Reading the interface between a minibinder and RimM

A tryptophan sits in a short helix near the end of our target, offering a broad aromatic face to anything that settles beside it. The target is ribosome maturation factor RimM from Treponema denticola, and its partner is a minibinder of 64 residues. Every complex discussed here is a computed model, and every outcome is a prediction drawn from such models rather than a measurement.

The target sequence: MDLLATGRIRGTFGIEGFVKVESFSGEYEHFLGFDRVFLSILKEKLREQKYKDGWFEIEEVNLRKADALVKFKGIDNPEAAKCLTGSELFIPRDKAAPLDEGEVYVHDLCNCNLVCEGTLVGKITSVAEGGGGYLLEIAGKTSEAAAESSFYVPFNKEFIGKIDLKAKTVELMHRWILE

The starting binder: SRRFRLRKYYRIKLVEGSPTAQKVRESPSEEEARRFLEEWLRKRGDDEYKDELIEILLRAWRNR

A model of the two together, with the target as the first chain:
């Protein structure tokens, strides 16, 4: 089961056990739909043996401009809440912030095969940032390579066609890049 | 089980090609295309993958 990091606890708030959570996406509306989150507890806090990595049920969420205030069930005072500072919050994919048109998760691309004119070219293994955009790193064989190699393809509509996340395929628009 | 895969949350967008790529395709020679690309990337500053990007765009010019 894949869980996606959505934010980090930056500190406590008030006396009732609230924590301040910073969102990695900068968006907060999806926090209102959380019933529970998986917390990855900061290593230093684990030594206190008060809380372990695991699922924490959410009692209340209050959205602010720069963060969210989150109350966990059973965390009812600032001393208890302080043990959670530095924890990262993880959620199932169906609870993630909605994608804008044309957006895709990097994790989804990295599970896709690159295909050109119906032929498997290679696997997308990573995404790099360059030239004011993104480059896909492809692991595969070029037309005459005897061994595995990697190469880069710009992530834009000139080089990339259909992205089918159900079939796990991404269309390469130019065969000459394989030469 | 403890086999959760905890992943960082990144989104990227598939965009139109760049106006720079179009201007490169219009260059009358490979030397002029390369000169244009090198100047364009110099103005952008820190570009870890500029050699890979230049090579890809010059190959696009050759295949225009």
């Amino acid at each position: 089961m894949d869980l996606l990091a959505t934010g980090r606890i930056r500190g406590t708030f008030g006396i009732e056990g609230f924590v301040k959570v910073e969102s990695f996406s900068g968006e907060y509306e999806h926090f209102l739909g959380f019933d529970r989150v998986f917390l990855s507890i900061l290593k230093e806090k684990l030594r206190e043996q008060k809380y372990k990595d695991g699922w924490f049920e959410i009692e209340e969420v209050n959205l602010r401009k720069a963060d969210a205030l989150v109350k966990f069930k059973g965390i009812d005072n600032p001393e208890a809440a302080k043990c959670l500072t530095g924890s990262e919050l993880f959620i199932p994919r169906d609870k993630a912030a909605p994608l804008d048109e044309g957006e895709v998760y990097v994790h989804d691309l990295c599970n896709c095969n690159l295909v050109c004119e119906g032929t498997l070219v290679g696997k997308i293994t990573s995404v790099a940032e360059g030239g004011g955009g993104y480059l896909l790193e492809i692991a595969g064989k070029t037309s005459e390579a005897a061994a595995e190699s990697s190469f880069y393809v710009p992530f834009n509509k000139e080089f990339i066609g259909k992205i089918d996340l159900k079939a796990k395929t991404v269309e390469l628009m130019h065969r000459w890049i394989l030469e | 089980s403890r086999r959760f895969r905890l992943r960082k949350y990144y989104r990227i967008k598939l965009v139109e090609g760049s106006p720079t790529a179009q201007k490169v395709r219009e260059s009358p020679s490979e030397e002029e295309a390369r000169r244009f690309l090198e100047e364009w990337l110099r103005k952008r500053g820190d570009d870890e993958y500029k050699d890979e990007l230049i090579e890809i765009l010059l190959r696009a010019w050759r295949n225009r």

The binder begins with a long loop that lies along the target, while its third helix reaches that tryptophan, target W176. Each candidate makes one replacement in the binder and is compared with the reference, the best design so far.

What happens if we reverse a charge in the binder's loop with R11E? The replacement is predicted to be strongly deleterious. Binder R11 forms salt bridges with target E27 and E103 and rests against L99 and Y105. The candidate cannot be placed reliably on the target, but a glutamate facing those acidic residues would plausibly turn attraction into repulsion. We keep the starting design.

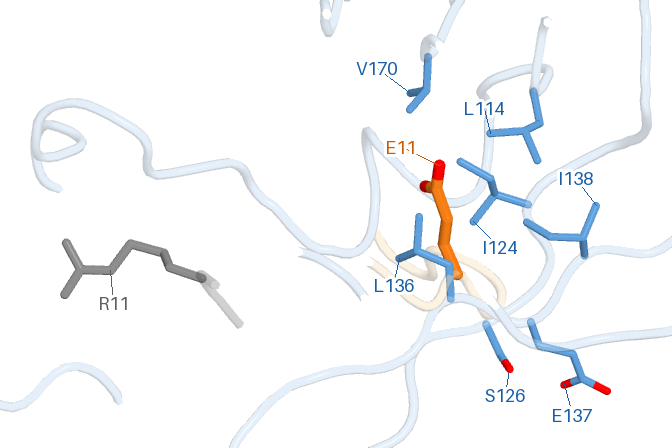
R11E laid onto the earlier design's pose, with the old side chain gray, the new one orange and target residues, including I124, S126 and E137, blue. In every panel, a dashed line is a polar contact in that particular model; a bond that most other predictions lack is treated as absent in the text.

How does the loop respond to an amide side chain, as in L14Q? Binding is predicted to weaken, so leucine stays. Binder L14 nestles against target F155, N156, K157 and I160, and its backbone hydrogen bonds to that of target G102. No trustworthy pose emerges with glutamine, so we can only infer that a polar group suits this partly hydrophobic patch less well.

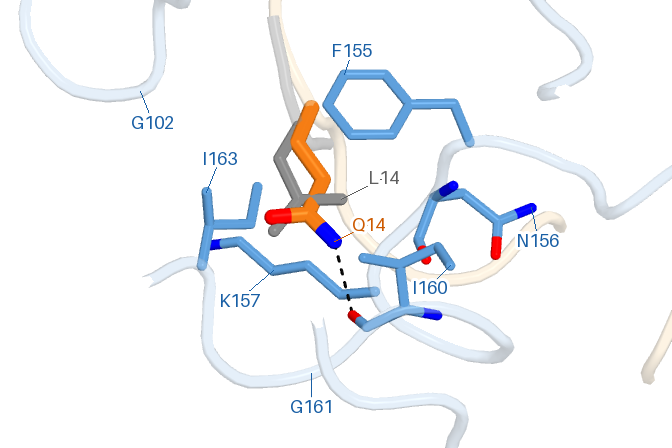
L14Q with target residues including G102, F155, K157 and I160.

And what of I12T, which exchanges one beta-branched loop residue for another? It is predicted to be deleterious and is set aside. Binder I12 pairs its backbone with target V104 and presses its side chain against V106, L109, V127, Y134 and F155. The candidate's placement is uncertain, though the smaller, more polar threonine is probably a poorer match for such oily surroundings.

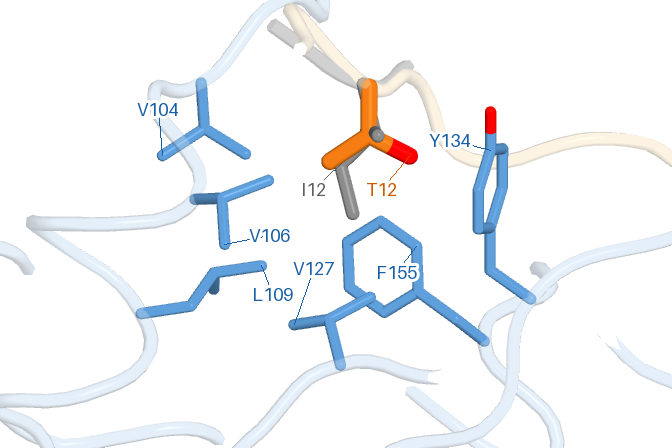
I12T among target V104, V106, L109, V127, Y134 and F155.

Does it matter which positive residue the third helix carries, as in R59K? Yes, this replacement is predicted to strengthen binding greatly, and the candidate becomes the reference. Both side chains lie against target W176 and I177, but arginine hydrogen bonds to the backbone of W176 and E179, whereas lysine bonds to that of I177 and E179. Elsewhere, binder I56 gains contact with target I177 and binder R7 forms a salt bridge with target D2, while binder R11 loses its packing against target E103. Perhaps the more compact lysine tip lets the helix seat better.

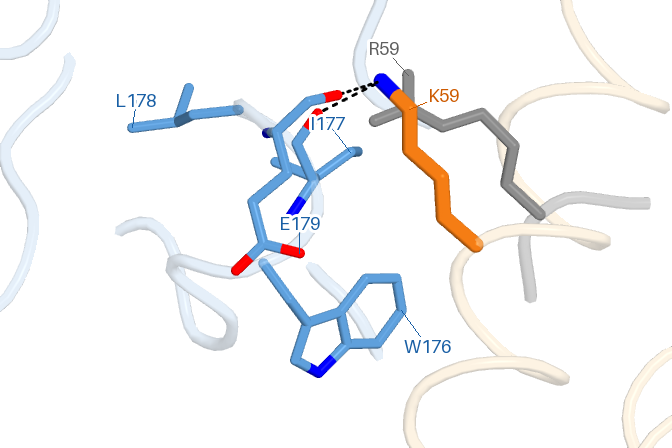
R59K beside target W176, I177, L178 and E179.

What follows from shortening a loop side chain with V15A? The prediction is weaker binding, and valine is retained. The backbone hydrogen bond to target K157 survives, and alanine even touches target N156. Farther away, binder Y9 gains contacts while binder L6 and R7 lose some. These mixed shifts offer no clear explanation.

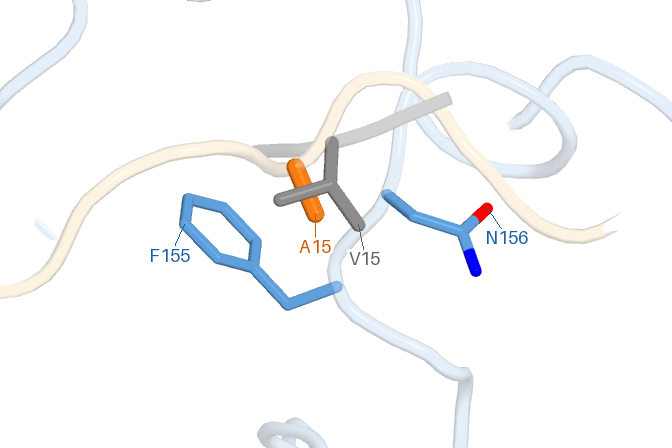
V15A next to target F155 and N156.

Suppose we return to binder position 14 with an aromatic ring: how does L14W fare? It is predicted to weaken binding sharply, and the reference stands. Leucine's fit against target F155 and I160 gives way to a complex with no dependable geometry, possibly because the indole is too bulky. Read alongside glutamine, this suggests a site that selects for size as well as hydrophobicity.

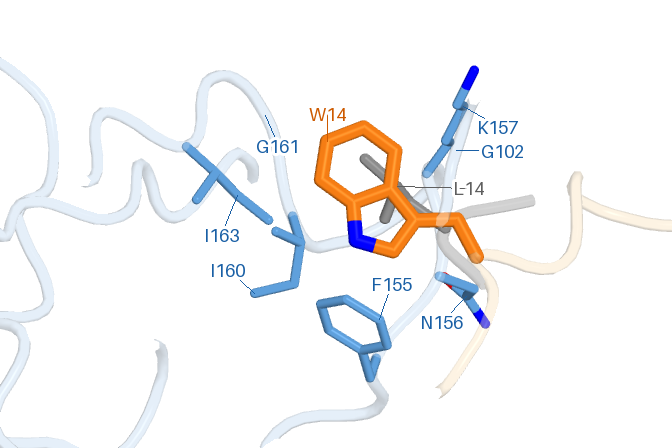
L14W with target residues including F155, N156, I160 and I163.

What does exchanging arginine for lysine do near the binder's N-terminus, in R2K? Here it is predicted to be deleterious, so we keep arginine. Neither residue makes lasting contact with the target, and the interface leaves this result unexplained.

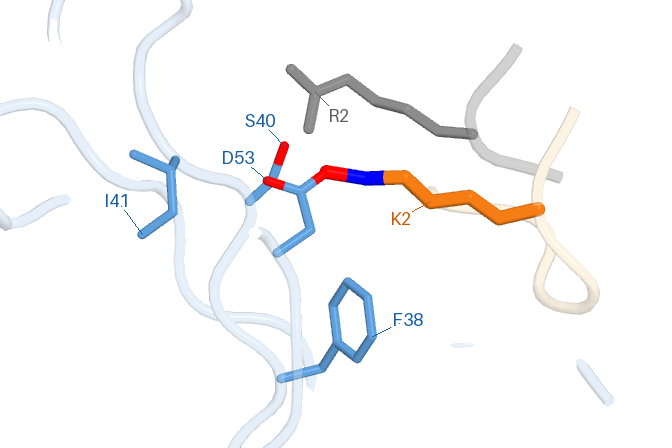
R2K with target F38, S40, I41 and D53.

What if an aromatic loop residue becomes a charged one, through F4R? This is predicted to be beneficial, and it joins R59K in the reference. Phenylalanine lay against target L3 and F38. Arginine engages a different spot, target E129, through both a salt bridge and a backbone hydrogen bond. Its neighbours change partners too: binder R5 gains a salt bridge with target E137, binder L6 leaves target F90 and meets V106, and binder R7 lets go of target D2 and H107. The start of the loop appears to move toward an acidic stretch of the target, so the benefit may lie in the whole rearrangement.

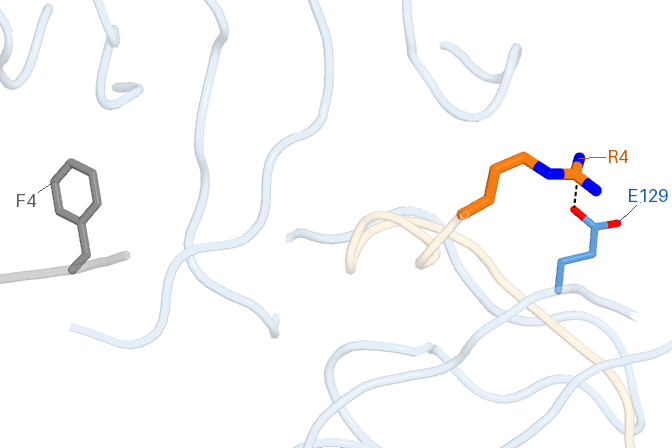
F4R and target E129, with the old binder laid onto the new pose.

How about trading a loop charge for a hydrophobic group, with E16V? Weaker binding is predicted, and glutamate stays. Binder E16 forms a salt bridge with target K157, whereas valine only grazes N156, K157 and E158. Binder Y9 and I56 also lose touch with target L4 and P154, respectively. The likely cost is a charge pair given up for very little packing.

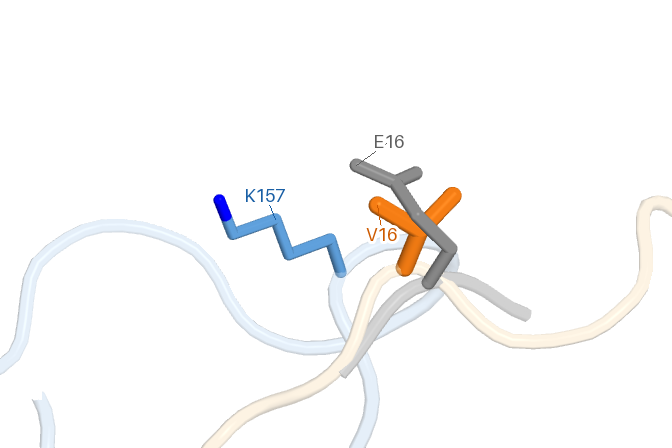
E16V beside target K157.

What is the effect of removing a ring from the loop with Y9A? It is predicted to be neutral, which leaves the reference unchanged. In the current pose, binder Y9 touches target L4, A5 and F24, and alanine keeps only F24. New contacts from binder R7 to target F24, and from binder R44 to target G131 and G132, may compensate. A large side chain at an interface need not be an essential one.

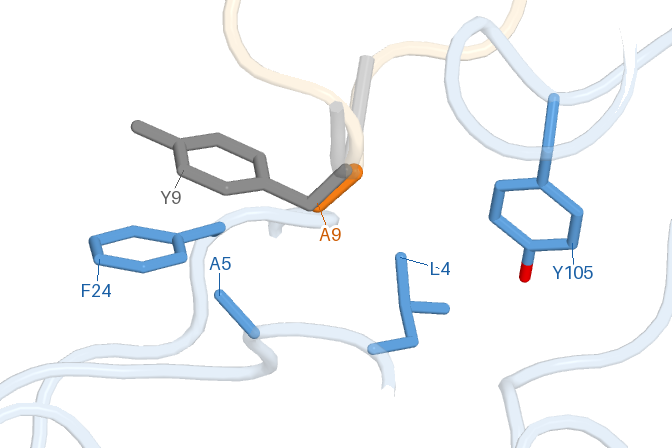
Y9A with target L4, A5, F24 and Y105.

And if we add a ring to the third helix, with L53W? Binding is predicted to strengthen, and we carry the replacement forward. Leucine reached only target L135, while tryptophan also spreads over G132, G133 and P154. Binder W40, R44 and D47 gain packing against the same glycine-rich target loop. Because glycines have no side chains, they probably leave a surface that a broad, flat ring covers well.

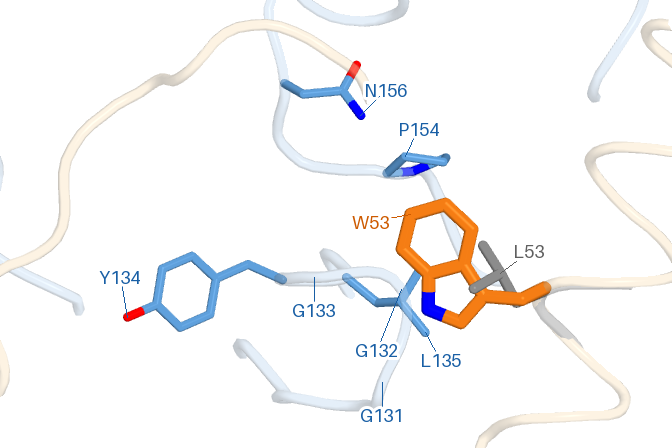
L53W with target residues including G132, G133, L135 and P154.

Does the loop distinguish lysine from histidine in K8H? Hardly, since the predicted effect is neutral, and lysine remains. Both residues lean on target H107 and share a backbone hydrogen bond with it, and histidine adds a contact with target C110. An interaction made through the backbone may explain the tolerance.

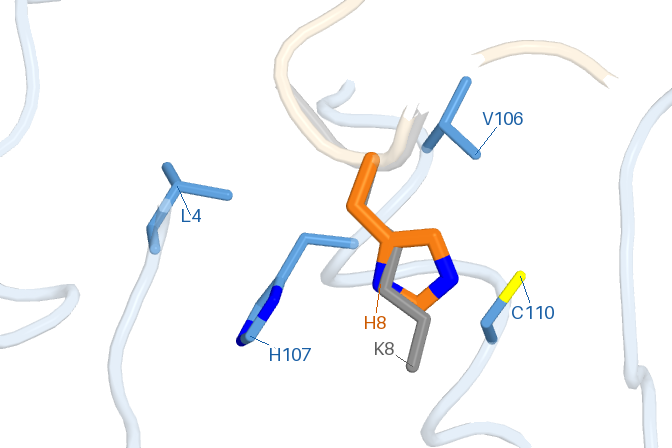
K8H near target L4, V106, H107 and C110.

What happens when binder position 11 takes a small, uncharged residue, in R11T? A large loss of binding is predicted, and arginine keeps its place. Threonine touches target V104 and Y105 but gives up the salt bridge to E27, the hydrogen bond to the backbone of P98 and the packing against L99 and E103. Among other shifts, binder L6 loses its backbone pairing with target V127. Since threonine and glutamate both fare badly, repulsion cannot be the whole story: arginine's reach and positive charge seem valuable in themselves.

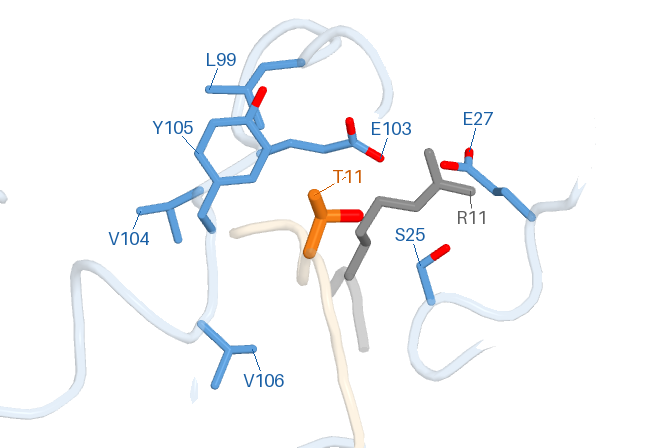
R11T with target residues including E27, L99, E103 and Y105.

Does a shorter acid in the third helix, E52D, change anything? The candidate is predicted to bind about as well as the reference, which we keep. Either acid rests against target Y152, although binder Y49 loses contact with target G130. The extra methylene of glutamate apparently contributes little.

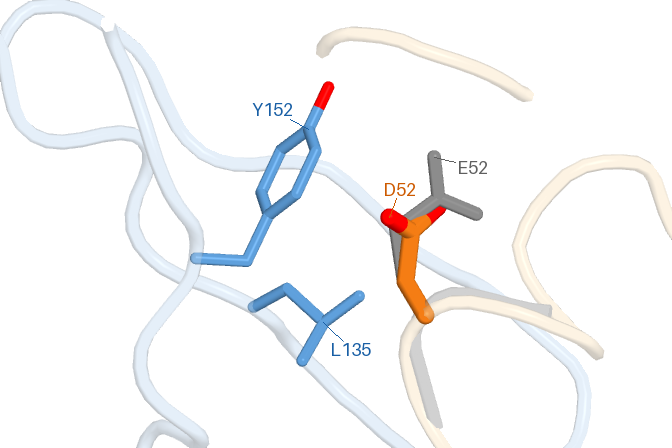
E52D beside target L135 and Y152.

One turn along that helix, what does I56T do? It is predicted to be severely deleterious and is not adopted. Binder I56 sits among target Y152, P154, F159 and I177. Threonine no longer reaches Y152, and binder Y49 again loses target G130. That second loss also accompanied the neutral E52D, so the likelier cause is a smaller side chain bringing a hydroxyl into a hydrophobic cluster.

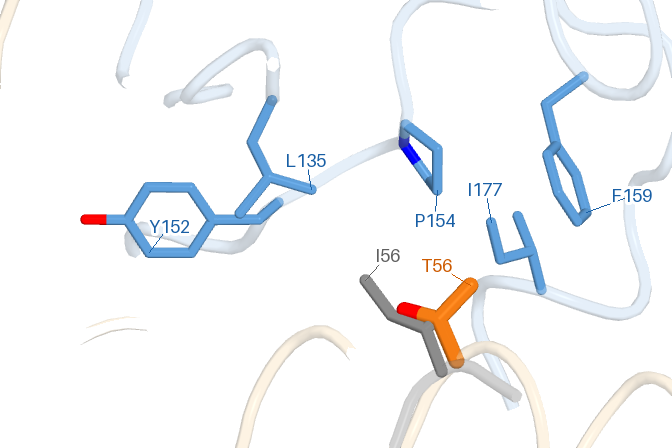
I56T among target L135, Y152, P154, F159 and I177.

The best design overall therefore carries F4R, L53W and R59K. Its interface is modelled with confidence, and it is predicted to bind far better than the start.

Its sequence: SRRRRLRKYYRIKLVEGSPTAQKVRESPSEEEARRFLEEWLRKRGDDEYKDEWIEILLKAWRNR

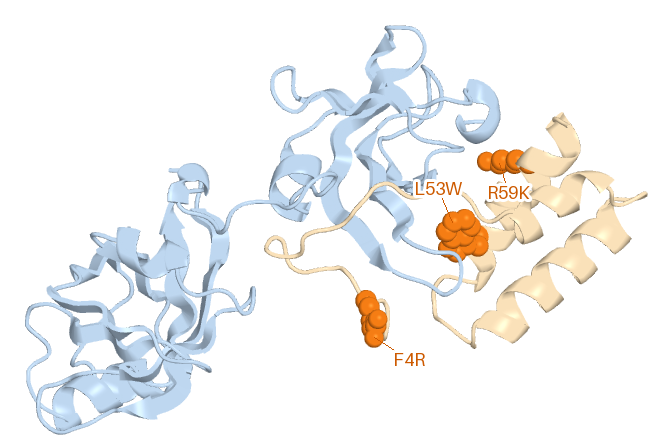
The whole final complex, with the target pale blue, the binder pale orange and the side chains that differ from the start as orange spheres.

So what does RimM want from a binder? The predictions favor an extended loop that pairs with the target's backbone and places charges opposite their partners: arginine at binder position 4 for target E129, arginine at 11 for target E27, and glutamate at 16 for target K157. They also favor medium-sized aliphatic residues, isoleucine at 12 and leucine at 14, against the hydrophobic surface around target F155. Binder R2 and V15 are preferred to the alternatives tried, for unclear reasons.

In the third helix, the predictions favor tryptophan at binder position 53 over the target's glycine-rich loop, isoleucine at 56 against target Y152 and F159, and lysine at 59 beside target W176. Binder positions 8, 9 and 52 tolerate the replacements tried. What the predictions warn against is a polar residue at 12, 14 or 56, a bulky ring at 14, and losing the charge at 11 or 16.